The target is a TusA-related sulfurtransferase.

Target sequence: MSPESPEPTEPPDQPEPPVVDARGLRCPLPVIRLAQAAKDLPAGALVEVWATDPAARADVPAWCRMRGHELVATTELDQGTDGAHTAYRVRLGG

Starting minibinder sequence: SEEEAEELRIRIIEKITELEELKDDPENLEEKLEETADEIIELARELNERYGSEIDLEEIIALLEQIFDEYKEEYN

Structure prediction before any mutation:
């Protein structure tokens, strides 16, 4: 059977953050769009950006460090004919 | 080199954070928005010219103009 019990560690909330679609854009454009989306969100909120430029892998964490945000997940997505992209999920700090 | 290009991108990100902080400091907003935007554009241009980064400068300018309009509306 699968490893250890597949218990959910959290109740099933609405973990779907606002998504910023920056696929096909060269850095720094994904970060600019992410920053625009974040300006109206409160501390503790989640926001996610989708990017294809590999430079975002360094640039999004750098922005997070400078603003005091937390990069909570980086997910590589390979979805059929749409091609691969990376989703960066960020929790806004104060 | 790749290291030099990354350093320029990090400087652009620093300027982006300066733009975000200007929302909290309205006194010299318009002048500082223009200065910071010009710096972002110049750094991106340097990335294209020296490192072939193929950044869409017109898209950056359009986004920065959009940010300017939003900030001006909040303070008018």
């Amino acid at each position: 059977m699968s490893p250890e019990s597949p218990e959910p560690t959290e109740p099933p909330d609405q973990p779907e953050p606002p998504v910023v679609d920056a696929r096909g854009l060269r850095c720094p454009l994904p970060v600019i769009r992410l920053a625009q989306a974040a300006k109206d969100l409160p501390a503790g909120a989640l926001v996610e950006v989708w990017a294809t430029d590999p430079a975002a892998r360094a640039d999004v964490p750098a922005w997070c460090r400078m603003r005091g945000h937390e990069l909570v997940a980086t997910t590589e997505l390979d979805q059929g004919t749409d091609g691969a992209h990376t989703a960066y999920r960020v929790r806004l700090g104060g | 080199s790749e290291e030099e290009a990354e350093e320029l991108r990090i400087r652009i990100i620093e300027k982006i954070t300066e733009l975000e902080e200007l929302k909290d400091d309205p006194e010299n907003l318009e002048e500082k928005l223009e200065e910071t935007a010009d710096e972002i554009i110049e750094l991106a241009r340097e990335l294209n010219e020296r490192y072939g980064s193929e950044i869409d400068l017109e898209e950056i300018i359009a986004l920065l103009e959009q940010i300017f309009d939003e900030y001006k509306e909040e303070y008018n």

Every structure and every judgment about binding in this document comes from computation, with no experimental measurement behind it.

## Trial 1: position 67

Changing isoleucine 67 to threonine, in the binder's third helix, leaves the ranking about the same. Isoleucine packs against the target's Gln36, while the smaller, polar threonine hydrogen-bonds to it, so either kind of contact seems acceptable here. The starting design remains the parent, the best design so far and the basis for the next change.

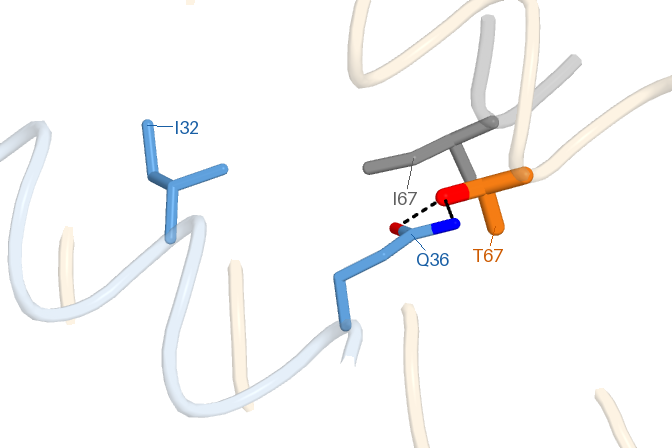
Isoleucine 67 to threonine beside the target's Ile32 and Gln36, with the old side chain in gray, the new one in orange and target residues in blue. Throughout, dashed lines are the polar contacts of just the one model drawn; the discussion ignores those that don't recur across predictions.

## Trial 2: position 6

Glutamate 6 to threonine, in the first helix, ranks worse and is dropped. Glutamate only grazes the target's Ala58, and threonine grazes Ala58 and Asp59. Further along the helix, the binder's Arg9 and Ile13 gain contact with the target's Pro28 but lose Ala55 and Ala62, respectively. The cost may come from this altered seating more than from position 6 itself.

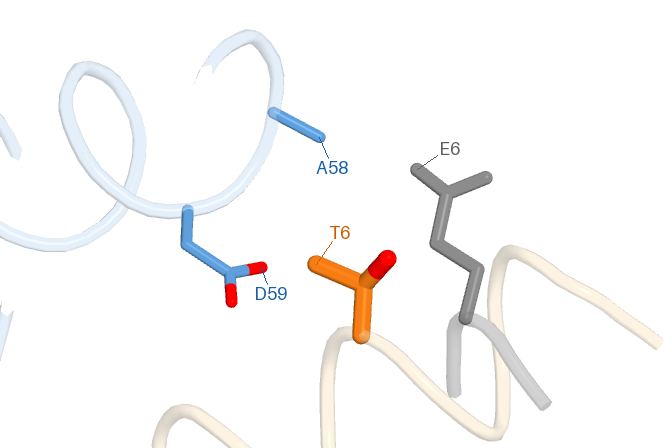
Glutamate 6 to threonine, near the target's Ala58 and Asp59.

## Trial 3: position 59

With glutamate 59 changed to glutamine in the third helix, the ranking hardly moves, and the parent stays. Glutamate lies against the target's Leu29 and forms a salt bridge with its Arg33. Glutamine, similar in shape but neutral, keeps the packing and loses the bridge, which suggests that this charge pair is dispensable.

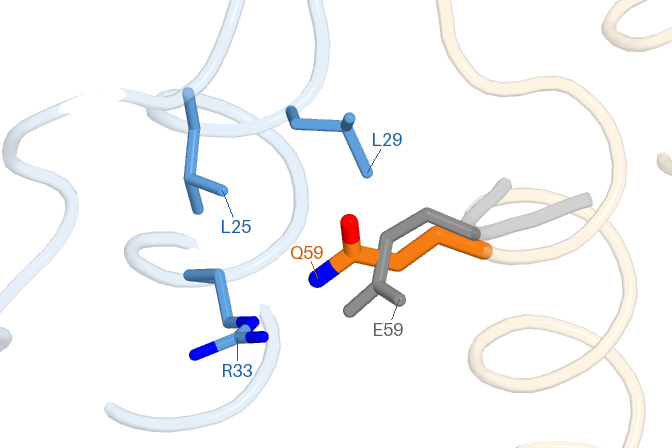
Glutamate 59 to glutamine, with the target's Leu25, Leu29 and Arg33.

## Trial 4: position 51

Replacing tyrosine 51 with leucine in the second helix makes the modelled interface deteriorate, so tyrosine is retained. Neither residue steadily touches the target, yet the binder's Ile13, Ile16 and Glu20 lose contact with the target's Ala62, Val31 and Ala35, respectively. The aromatic ring may help position the binding helices, though the contacts offer no direct explanation.

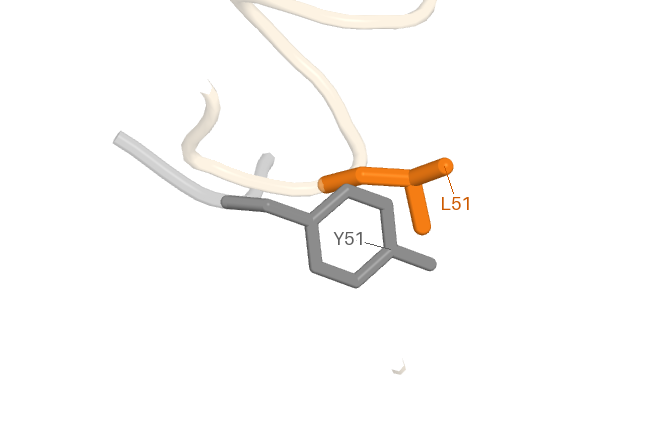
Tyrosine 51 to leucine, with no target residue close enough to draw.

## Trial 5: position 59

Glutamate 59 to lysine is disfavored by the calculation and is not kept. Lysine still rests on the target's Leu29 and also reaches Leu25, but the salt bridge to Arg33 is gone. Since glutamine loses that bridge without penalty, the likelier problem is placing a positive charge near the target's arginine.

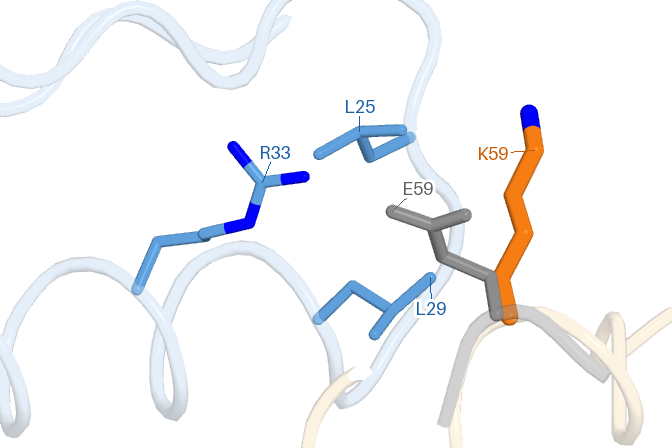
Glutamate 59 to lysine, with the target's Leu25, Leu29 and Arg33.

## Trial 6: position 63

Changing leucine 63 to aspartate, in the third helix, is predicted to boost binding. Leucine packs on the target's Ile32, whereas aspartate lies against Leu29 and Arg33 and forms a salt bridge with the arginine. On the first helix, the binder's Ile13 gains the target's Val31 and Ile16 gains Pro28, while Arg9 loses its salt bridge to the target's Asp59.

The new charge pair and the added hydrophobic contacts plausibly outweigh the losses. This design becomes the parent.

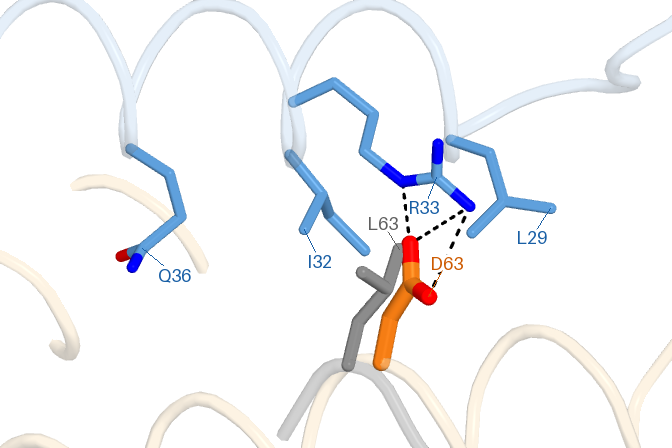
Leucine 63 to aspartate, among the target's Leu29, Ile32, Arg33 and Gln36.

## Trial 7: position 54

Glutamate 54 to asparagine, in the loop before the third helix, ranks level with the parent and is set aside. Glutamate only brushes the target's Arg26, while the shorter, neutral asparagine packs against it. This closer loop contact apparently adds little.

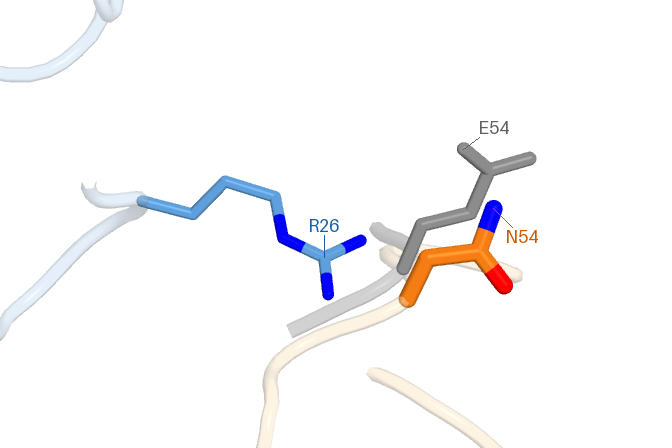
Glutamate 54 to asparagine, beside the target's Arg26.

## Trial 8: position 13

Trimming isoleucine 13 to valine in the first helix makes no clear difference to the ranking. Isoleucine nestles among the target's Val31, Asp59, Ala62 and Trp63, and valine keeps this arrangement except that it trades Val31 for Met66. Both side chains are branched and hydrophobic, which probably suits this largely nonpolar patch. The parent keeps isoleucine.

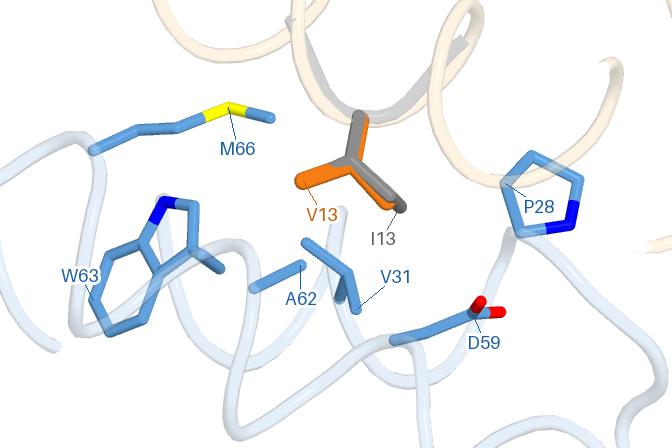
Isoleucine 13 to valine, among the target's Val31, Asp59, Ala62, Trp63 and Met66.

## Trial 9: position 20

The design ranks lower when glutamate 20, in the first helix, becomes leucine. Glutamate packs on the target's Ala35, hydrogen-bonds to Trp63 and forms a salt bridge with Arg67. Leucine can make neither polar interaction and instead touches the target's Ala35, Gln36 and Lys39. This packing seems a poor substitute, and the change is discarded.

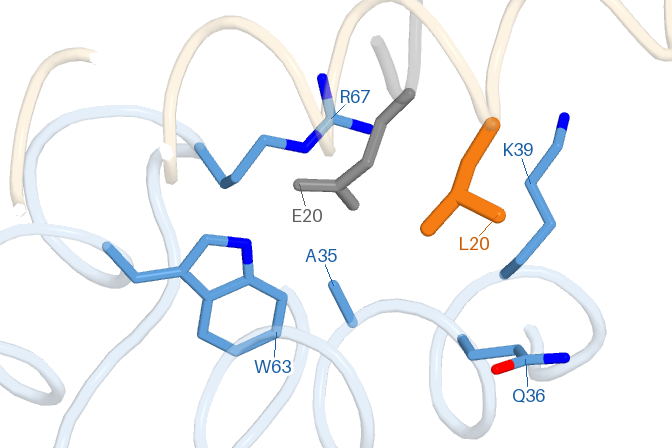
Glutamate 20 to leucine, with the target's Ala35, Gln36, Lys39, Trp63 and Arg67.

## Trial 10: position 17

Threonine 17 to glutamate, also in the first helix, ranks far worse and is dropped. Threonine sits against the target's Met66 and Arg67. Glutamate gives up Met66 but gains a hydrogen bond to Trp63 and a salt bridge to Arg67. Meanwhile, the binder's Ile16 loses the target's Pro28 and Val31.

The longer, charged side chain may unsettle the helix's hydrophobic packing while competing for partners that the binder's Glu20 already uses. New polar bonds alone do not guarantee a better ranking.

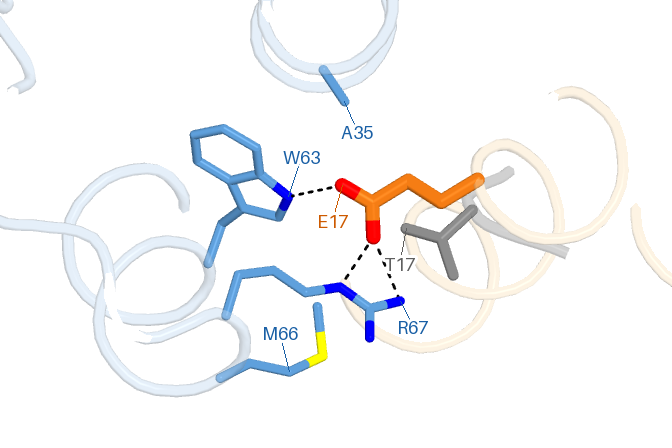
Threonine 17 to glutamate, with the old binder laid onto the new pose near the target's Trp63, Met66 and Arg67.

## Trial 11: position 33

When leucine 33 in the second helix becomes phenylalanine, the modelled interface improves. Neither side chain has steady contact with the target, so the contacts do not account for the gain. The larger ring might help the binder's helices pack together, but that is conjecture. The new parent carries both Phe33 and Asp63.

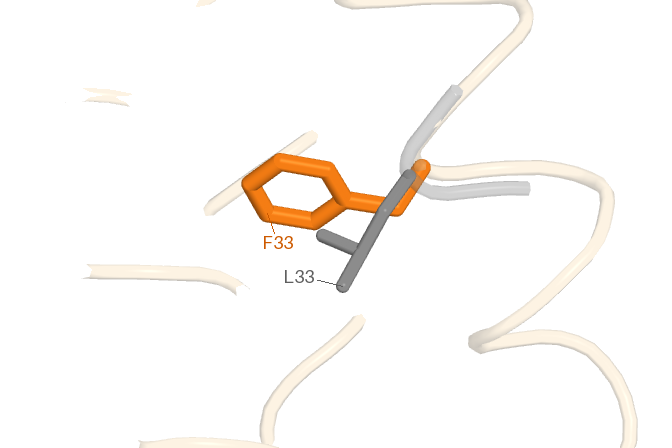
Leucine 33 to phenylalanine, with no target residue near enough to show.

## Trial 12: position 66

Glutamine 66 to glutamate, in the third helix, ranks much like the parent and is not carried forward. Neither residue engages the target consistently, so the added negative charge probably has no partner to act on.

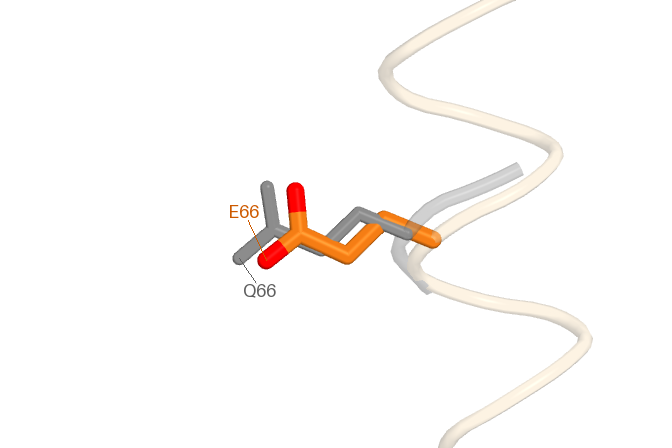
Glutamine 66 to glutamate, with no target residue in drawing range.

## Trial 13: position 20

Changing glutamate 20 to glutamine is predicted to diminish binding, and glutamate stays. Glutamine keeps the packing on the target's Ala35, Trp63 and Arg67 and the hydrogen bond to Trp63, but the salt bridge to Arg67 becomes a hydrogen bond. Because the shape is nearly unchanged, the result points to the negative charge as important here, in contrast to the binder's position 59.

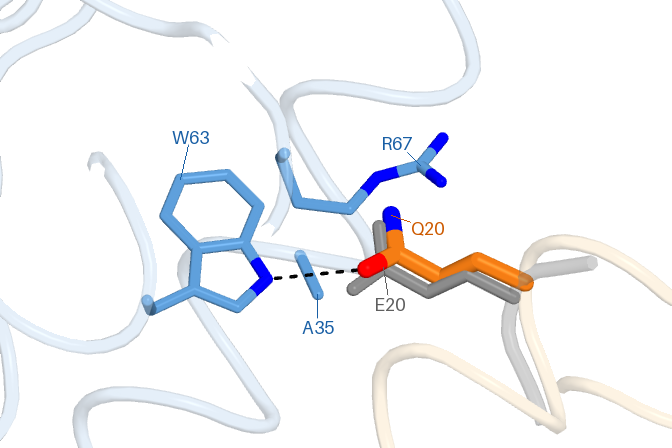
Glutamate 20 to glutamine, with the target's Ala35, Trp63 and Arg67.

## Trial 14: position 20

Glutamate 20 to leucine, now made in the parent containing Phe33, ranks far lower and is discarded. Leucine touches only the target's Ala35, abandoning Trp63 and Arg67, and the binder's Ile16 loses the target's Pro28 and Val31. The binder's neighboring Glu21 picks up a salt bridge to Arg67, but this does not appear to replace the one from position 20.

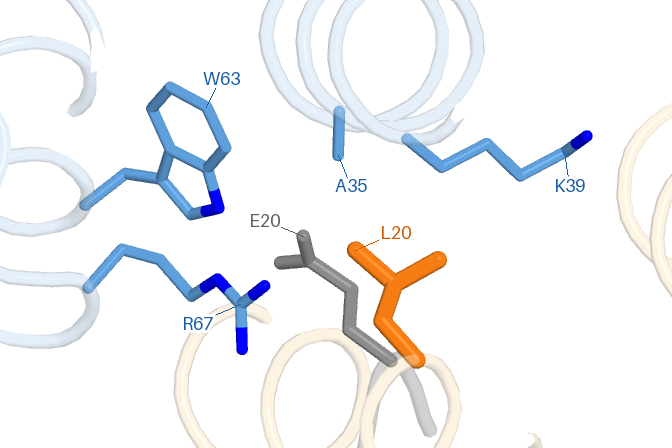
Glutamate 20 to leucine, with the target's Ala35, Lys39, Trp63 and Arg67.

## Trial 15: position 13

In the current parent, isoleucine 13 to valine leaves predicted binding essentially unchanged. Valine keeps the target's Asp59, Trp63 and Met66 and exchanges Val31 for Ala62. The patch again seems to accept a slightly smaller hydrophobic residue, but with no gain, isoleucine stays.

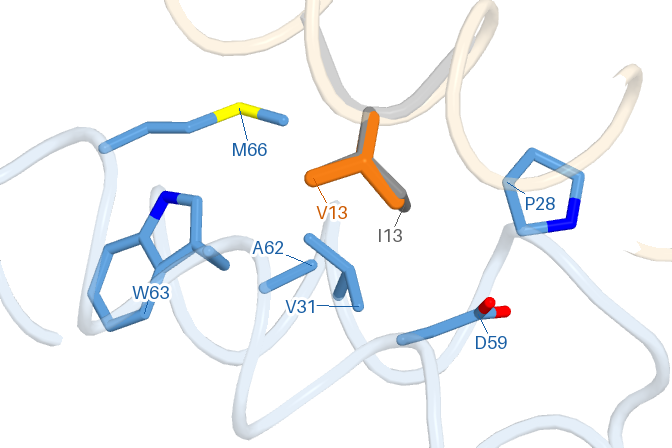
Isoleucine 13 to valine, surrounded by the target's Val31, Asp59, Ala62, Trp63 and Met66.

## Trial 16: position 54

The calculation shows no real preference when glutamate 54 becomes asparagine in this parent. Where glutamate skims the target's Arg26, asparagine packs on it and adds a hydrogen bond involving the backbone. Even so, this loop seems to contribute little, and the change is left out.

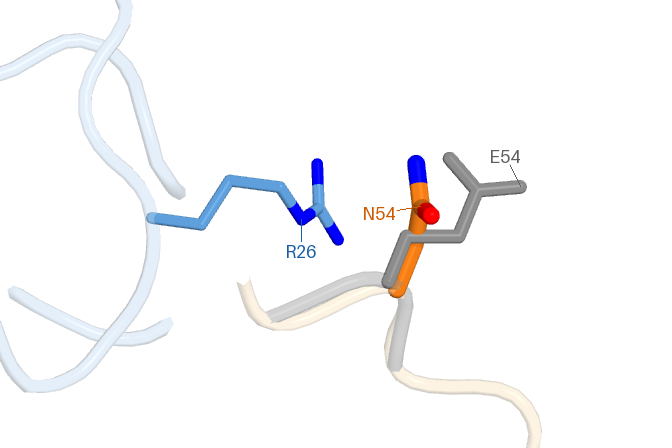
Glutamate 54 to asparagine, next to the target's Arg26.

## Trial 17: position 13

Isoleucine 13 to lysine ranks far worse, and the parent stands. Isoleucine fits among the target's Val31, Asp59, Trp63 and Met66, but with lysine the complex cannot be placed reliably, so no new contacts can be trusted. Burying a long, charged side chain in this mostly hydrophobic patch is probably costly, despite the target's nearby aspartate.

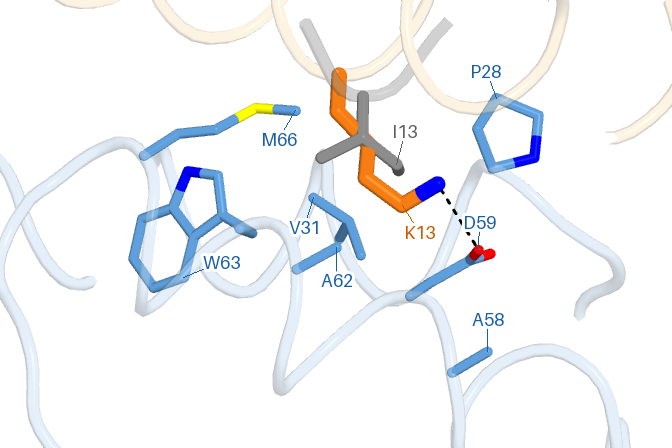
Isoleucine 13 to lysine, with the target's Val31, Asp59, Trp63 and Met66.

## Trial 18: position 21

Shortening glutamate 21 to aspartate in the first helix ranks neither higher nor lower, so it is not adopted. Glutamate has no steady target contact, while aspartate forms a salt bridge with the target's Arg67. That arginine already pairs with the binder's Glu20, which may leave little for another acid to add.

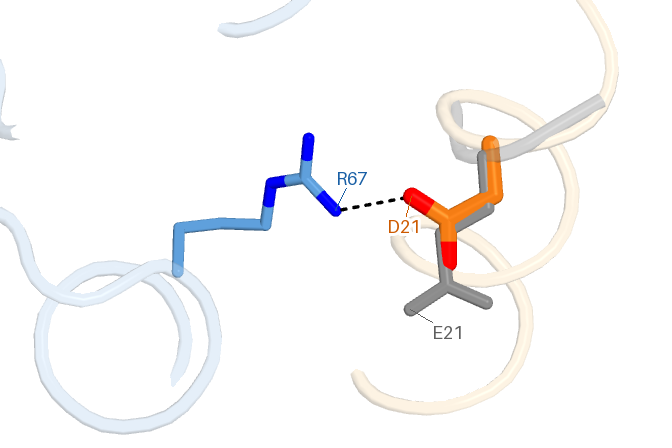
Glutamate 21 to aspartate, beside the target's Arg67.

## What the predictions favor

The best design comes from trial 11 and combines leucine 63 to aspartate with leucine 33 to phenylalanine. It ranks far better than the starting design, and its interface is predicted with confidence.

Final sequence: SEEEAEELRIRIIEKITELEELKDDPENLEEKFEETADEIIELARELNERYGSEIDLEEIIADLEQIFDEYKEEYN

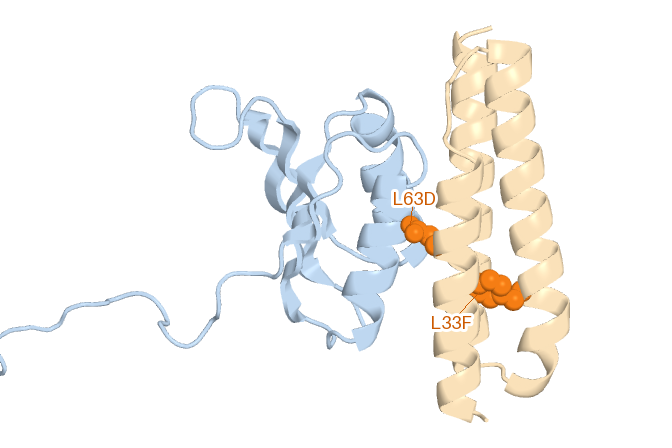
The whole final complex, with the target in pale blue, the binder in pale orange and the side chains that differ from the start as orange spheres.

The predictions favor a hydrophobic center with acidic residues placed beside it. The binder's Ile12, Ile13, Ile16 and Ile60 together cover the target's Pro28, Leu29, Val31, Ile32, Trp63 and Met66. Binder position 13 suits isoleucine or valine, while lysine is strongly disfavored. At position 17, compact threonine is much preferred to glutamate.

The most useful charges appear to be the binder's Glu20, which engages the target's Trp63 and Arg67, and the binder's Asp63, which pairs with the target's Arg33. Avoid neutral replacements such as glutamine or leucine at position 20. Binder position 59 tolerates glutamate or glutamine, but lysine is disfavored. Extra polar contacts from positions 21, 54 and 67 bring no predicted gain.

Residues with little or no target contact also count. The calculation prefers glutamate to threonine at binder position 6, and aromatic side chains to leucine at positions 33 and 51, possibly because they support the helices that meet the target.